User: The target is a Mu transposase C-terminal domain-containing protein from Serratia: MKANEILMRKVMKGKLHVYGSVYFSKELENVSGKVVLVSFDTSAPDNLTVQLTDGSYVCTANRVEMINRSPYRPSKGSALNR

The starting antibody Fv, with heavy (HC) and light (LC) chains each numbered sequentially: VH: QVQLLESGAVLARPGTSVKISCKASGFTLASSAIHWVKQRPGQGLEWIGGNTIASGLKMYDPKFQGRVTITADTSTSTVFMELSSLRSEDTAVYYCARLDETGFGYWGQGTLVTVSS VL: DIQMTQSPSSLSASVGDRVTITCKASQDILNLLSWYQQKPEKAPKSLIYYADRLVDGVPSRFSGSGSGTDYTLTISSLQPEDFATYYCLQMSNSHWTFGGGTKVEIK

This is the structural model for those sequences.
Amino acid sequence: MKANEILMRKVMKGKLHVYGSVYFSKELENVSGKVVLVSFDTSAPDNLTVQLTDGSYVCTANRVEMINRSPYRPSKGSALNR
Amino acid sequence: QVQLLESGAVLARPGTSVKISCKASGFTLASSAIHWVKQRPGQGLEWIGGNTIASGLKMYDPKFQGRVTITADTSTSTVFMELSSLRSEDTAVYYCARLDETGFGYWGQGTLVTVSS
Amino acid sequence: DIQMTQSPSSLSASVGDRVTITCKASQDILNLLSWYQQKPEKAPKSLIYYADRLVDGVPSRFSGSGSGTDYTLTISSLQPEDFATYYCLQMSNSHWTFGGGTKVEIK
């Protein structure tokens, strides 16, 4: 699937929190504390592509937990709008 | 040393299109993200959109969706922004900027586009 | 989309003054906020990223603070070269938003 969303997140304790879901890959532990680029397909959000801000690839992180009740976010990039 | 060099000023008529270039040096464009920022005379900064070139992902502000196209040619290390259906409010300086850990750490010198009615 | 309200829109200050500029987001932006300085006829320059991290080479009189929706840029003792326009930028979603800017003028 082709990514249609990109945003930034800080890697927190080796994990990424994106719209109420938790994502992991062991490579994230090496960049804990850094701000990374996260891209994903909103129709298939079980994986994220993770890059450093210069675009260099870090990993593909897999969803390991849904913390909240609805993991999907609104399609136009506003946090709860559109 | 990282540099972004933009094409020269443009005078355009309403209803036409303009294509601005941004030539990169001192870094590998193919592994970079380049964004475009508009600034009308005497006004603030406005994000237009960006291209994460390695993934091919392009994102645009909804105000420009349908009128703006951002492209890259990695063989010439050049990024382009094309804006169509020009209006007087498109008169502005257009900056290209490279994303890094500080946000937009490197900027072009800006390209003035003047749309005269 | 996330609204960014920057205040004040302008201010007058003297060399040596403490200056504070605020940006308020319409929702939590997770500290994904950067600050820029722009002088007339020049491209913007990065000052602060991730809300409170100083860009290398930026004088220590500049500092950033805040979290959630409320963020502040502080210049502890204004210098002649600090008269400029300042902008915040939020990068927490796929549609990035600048604040409206704050022009800092000599009194």

All structures and binding outcomes here are computed predictions, not measurements.

What does LC Y50N/S92M do?

Expert: It is predicted to weaken binding. In CDR-L2, LC Y50 lies against target K10 and V35, whereas the smaller, polar asparagine only grazes V35. LC M92 in CDR-L3 keeps the backbone hydrogen bond to target R9 and adds packing there, but the pose shifts. The lost cover over K10 and V35 may be the cost.

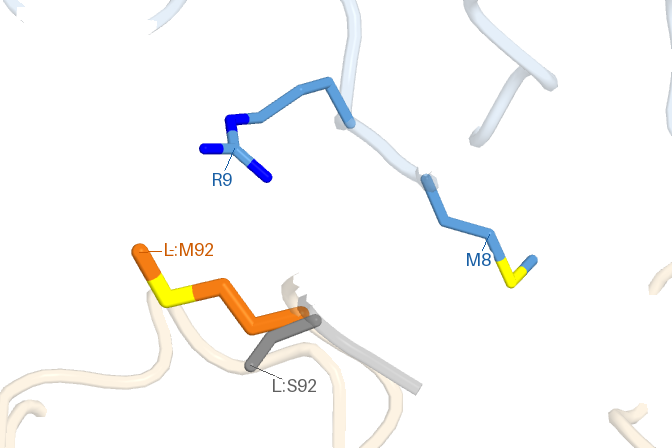
LC S92M near target M8 and R9, with the old side chain gray, the new one orange and target residues blue. These views use one predicted model apiece and draw its polar contacts as dashes; the text goes by what most predictions agree on, which may be fewer bonds.

User: And HC R98A/L99W?

Expert: This CDR-H3 pair comes out far behind in the prediction, with no reliable pose. In the parent sequence, HC L99 rests on target L37, while HC R98 makes no consistent target contact. Tryptophan may be too bulky, or the arginine may support the loop.

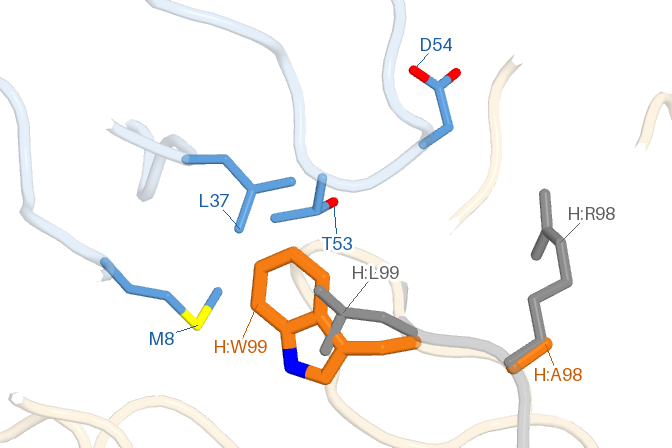
HC R98A/L99W laid onto the earlier pose, beside target M8, L37, T53 and D54.

User: What about LC Q27M/N93T?

Expert: These mutations are predicted to be neutral, so the parent sequence stays. Neither residue at LC 27 in CDR-L1 engages the target, and LC T93 only brushes target I6 and L7, much as asparagine does.

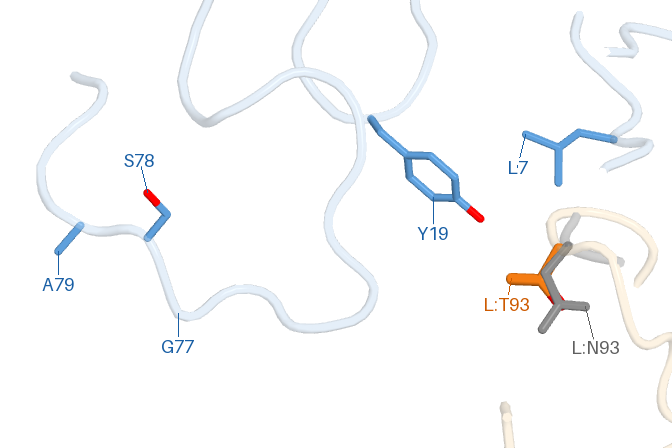
LC N93T near target L7 and Y19.

User: How does HC S31H with LC N93G fare?

Expert: It is predicted to bind much more tightly and becomes the parent sequence. The contacts explain little of this. HC 31 in CDR-H1 skims target D54 and G55 before and after, and LC 93 stays peripheral. LC L32 gains packing on target V35, but it does so in the neutral design too.

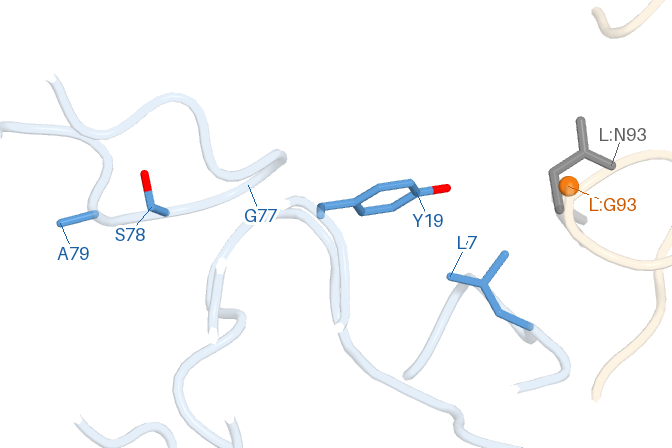
LC N93G beside target L7 and Y19.

User: What happens with HC L57I/D100K?

Expert: Predicted binding is essentially unchanged, and neither mutation is kept. In CDR-H2, HC I57 retains leucine's contacts with target A3 and I6 and adds E5. HC 100 hardly meets the target with either charge. Elsewhere, gains and losses appear to cancel.

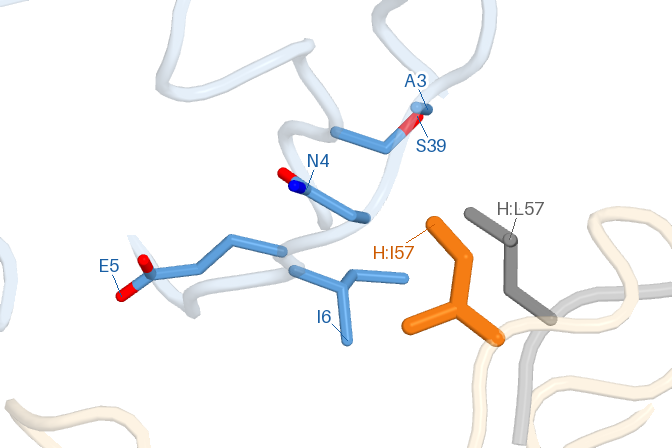
HC L57I near target A3, E5 and I6.

User: And HC H31R/L99D?

Expert: The pair is predicted to be strongly deleterious, and no dependable pose emerges. HC L99 packs against target M8 in the parent sequence, so aspartate would put a charge on a nonpolar patch. Replacing HC H31, near target D54 and G55, may also contribute.

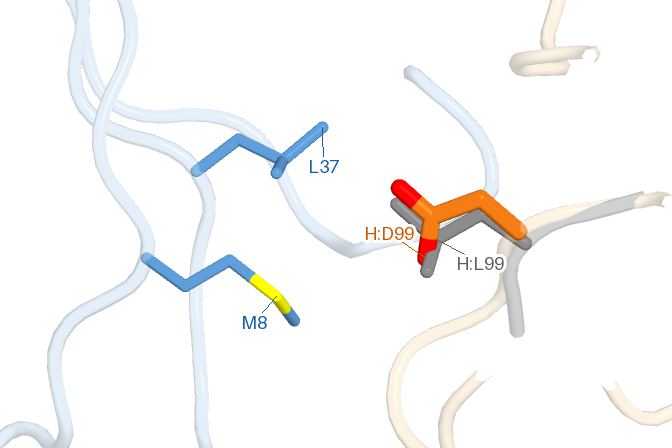
HC L99D laid onto the earlier pose, with target M8 and L37.

User: What about HC L57A with LC L32M/R53N?

Expert: This design is predicted to bind much more weakly. HC A57 keeps target I6 but no longer reaches A3. LC M32 in CDR-L1 adds target R9 to leucine's M8 and V35, and LC N53 removes a positive charge near target K10. Those two changes look helpful on paper, so the contacts leave the large drop mostly unexplained.

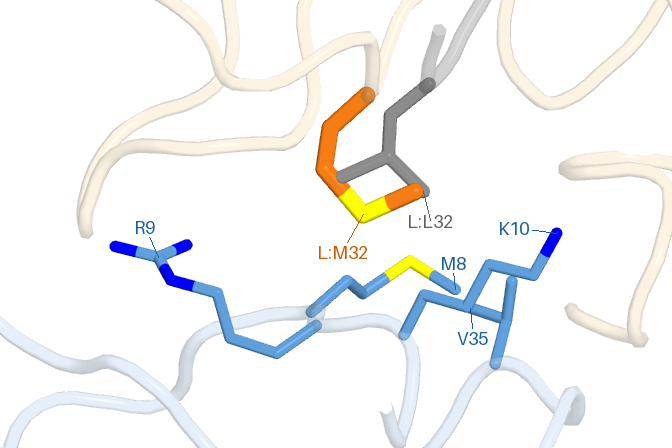
LC L32M among target M8, R9, K10 and V35.

User: What does HC L57D with LC S92G/G93L do?

Expert: The prediction is about level, so the parent sequence stands. In a shifted pose, HC D57 keeps target A3 and I6 and hydrogen-bonds to S39, while LC L93 reaches target Y19 and Y72. LC G92 retains the bond to target R9, which needs only backbone.

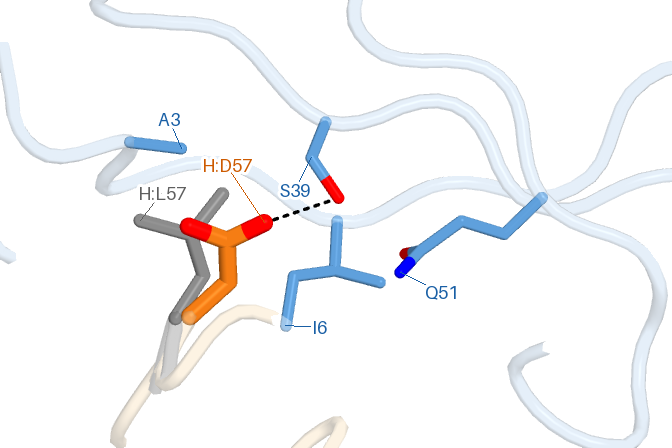
HC L57D near target A3, I6 and S39, with the old binder laid onto the new pose.

User: And HC L99Y with LC M91I?

Expert: It comes out behind in the prediction. Both positions still contact target M8, and the tyrosine adds T53, but the pose moves and LC Y50 loses target K10. A larger ring and a branched side chain may fit less well around M8.

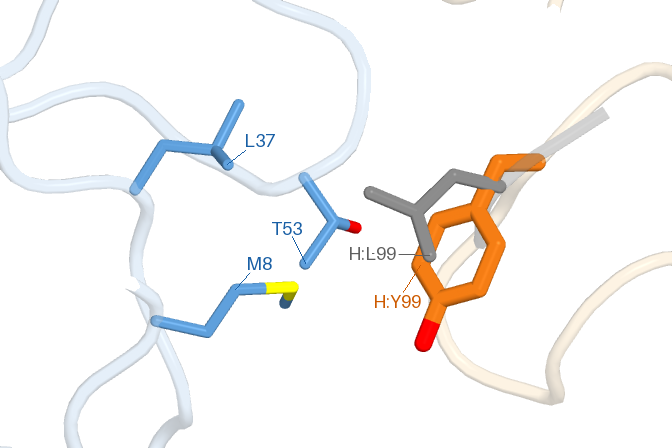
HC L99Y with target M8, L37 and T53.

User: How about HC M59V with LC W96M?

Expert: This is predicted to be neutral and is not carried forward. The smaller residues largely give up their packing, HC 59 on target I6 and LC 96 on target M8. HC T52 now meets I6, perhaps compensating.

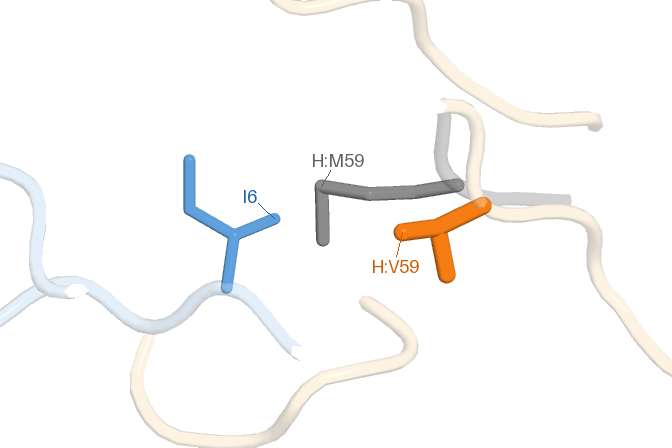
HC M59V beside target I6.

User: What about HC L99I with LC S94K?

Expert: The pair is predicted to strengthen binding and joins the parent sequence. HC 99 stays aliphatic but trades target M8 for T53. LC 94 lies against target E5 before and after, and lysine may complement that acid, though no salt bridge is modeled. HC H31 also gains a backbone hydrogen bond with target G55, as HC S32 loses one with D54.

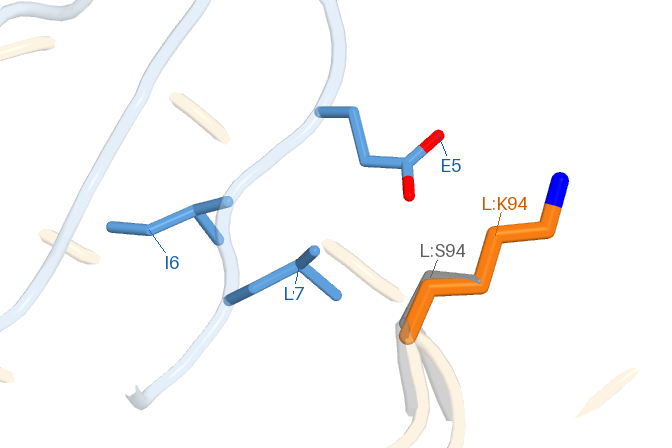
LC S94K near target E5, I6 and L7.

User: And HC H31K with LC G93S?

Expert: Predicted binding weakens sharply. HC K31 keeps the backbone bond with target G55 but loses histidine's packing there, while LC 93 remains marginal near target L7. A flat ring may sit better against the exposed glycine backbone.

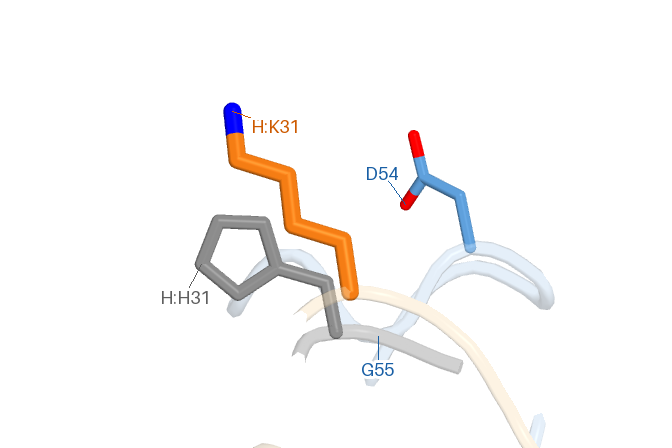
HC H31K by target D54 and G55.

User: What happens with HC I53P and LC S92F?

Expert: They are predicted to make little difference, so neither stays. In CDR-H2, HC P53 contacts target L37, G55 and Q51, where isoleucine has no lasting contact. LC F92 adds packing on target R9, but LC L30 loses R9 and LC L32 loses target M8, which may offset the gains.

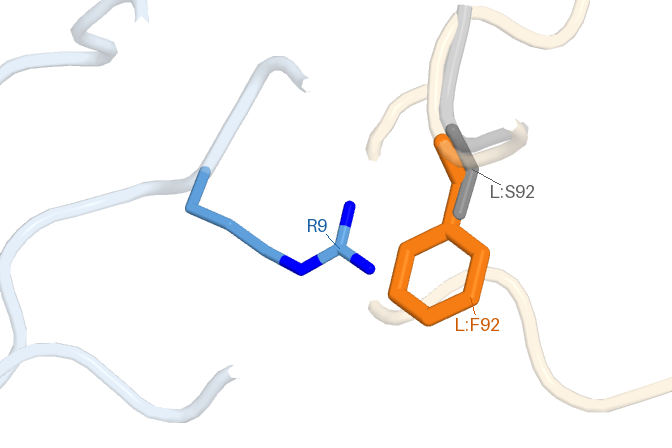
LC S92F beside target R9.

User: How does HC H31N/L57K do?

Expert: It falls far behind in the prediction. HC N31 loses both the bond and the packing at target G55. HC K57 holds target A3 and I6 and reaches S39 but gives up N4 and E5, and HC T52 comes off I6. Either mutation could be responsible.

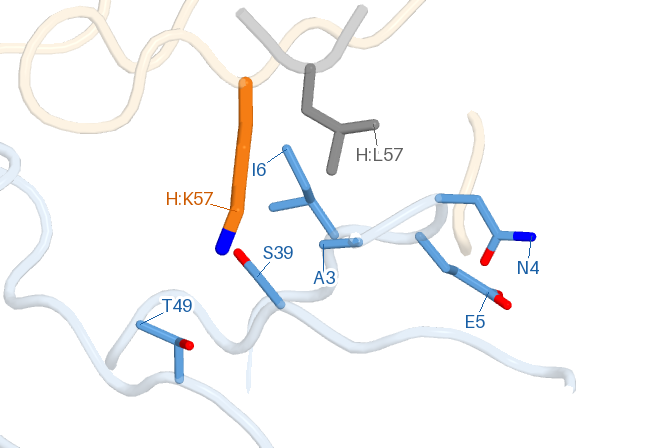
HC L57K near target A3, N4, E5, I6 and S39.

User: And HC T52S with LC L32V?

Expert: These are predicted to be highly deleterious, leaving no trustworthy pose. In the parent sequence, HC T52 meets target I6, and LC L32 spans target M8, R9 and V35. Each mutation removes a carbon, which may loosen a close fit.

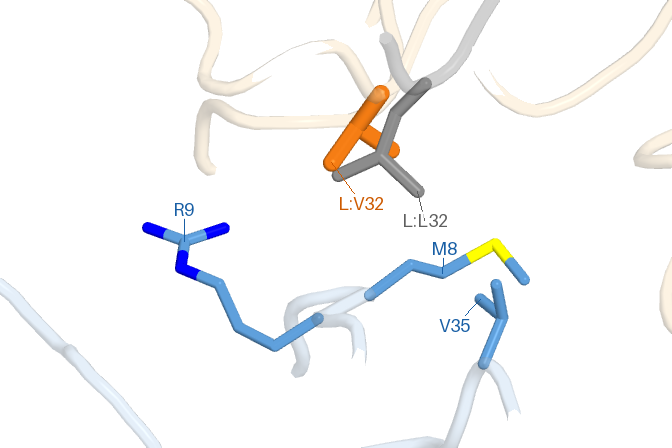
LC L32V with target M8, R9 and V35.

User: What about HC H31D with LC K94V?

Expert: The design is predicted to bind more weakly. HC D31 keeps the backbone bond to target G55 without the packing, and brings an acid near target D54. LC V94 still touches target E5 but offers no opposite charge. HC I99 also loses target T53.

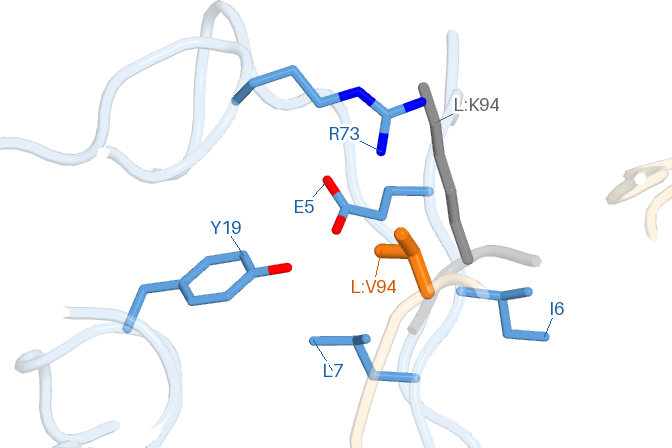
LC K94V near target E5, I6 and L7.

User: And HC M59Q with LC Y50L/G93S?

Expert: This comes out ahead in the prediction and becomes the parent sequence. HC Q59 still packs against target I6 and adds a hydrogen bond to its backbone, which methionine's side chain cannot donate. LC L50 keeps target K10 and V35, suggesting that nonpolar bulk suffices there, though a few contacts elsewhere lapse. LC S93 stays peripheral, and its presence here points toward HC H31K as the cause of that earlier drop.

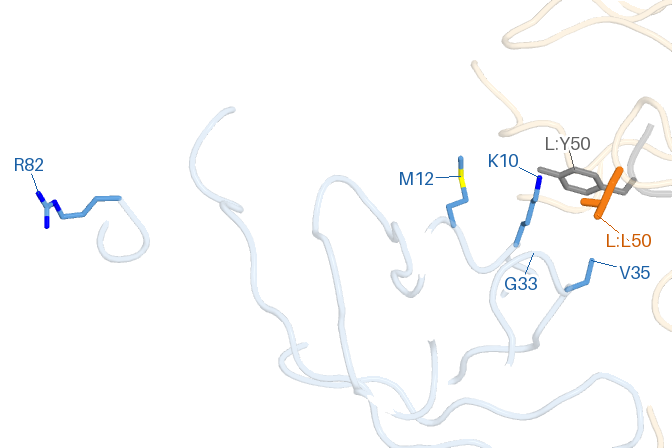
LC Y50L near target K10, G33 and V35.

User: Which design is best overall, and what does this target want?

Expert: That last design, carrying HC S31H/M59Q/L99I and LC Y50L/N93S/S94K, is predicted to bind much more tightly than the start, with a confidently modeled interface: VH: QVQLLESGAVLARPGTSVKISCKASGFTLAHSAIHWVKQRPGQGLEWIGGNTIASGLKQYDPKFQGRVTITADTSTSTVFMELSSLRSEDTAVYYCARIDETGFGYWGQGTLVTVSS VL: DIQMTQSPSSLSASVGDRVTITCKASQDILNLLSWYQQKPEKAPKSLIYLADRLVDGVPSRFSGSGSGTDYTLTISSLQPEDFATYYCLQMSSKHWTFGGGTKVEIK

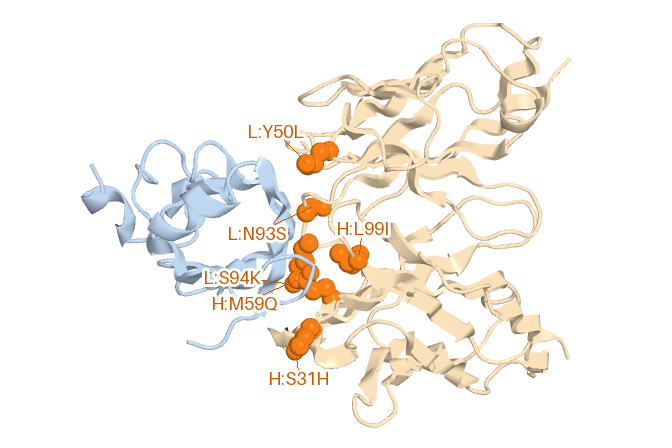
The final complex, with the target pale blue, the binder pale orange and side chains that differ from the start as orange spheres.

The predictions favor covering the target strand from N4 to K10 with nonpolar packing and hydrogen bonds to its backbone. HC T52, L57 and Q59 gather around target I6, and LC L32, M91 and W96 around target M8. LC L30 rests on target R9, and LC 92 bonds to that residue through its own backbone with varied side chains. LC 50 appears to suit a sizable hydrophobic residue over target K10 and V35, and LC 94 a lysine beside target E5.

At the target's T53 to G55 loop, where HC E101 makes a backbone bond to T53, the predictions favor histidine at HC 31 and leucine or isoleucine at HC 99. Every design that replaces that histidine, or puts an aromatic or acid at HC 99, is predicted to bind more weakly. Shrinking HC 52 and LC 32 together is also disfavored, and added contacts alone often bring no predicted gain. Since the mutations all come in groups, these preferences for single positions remain inferences.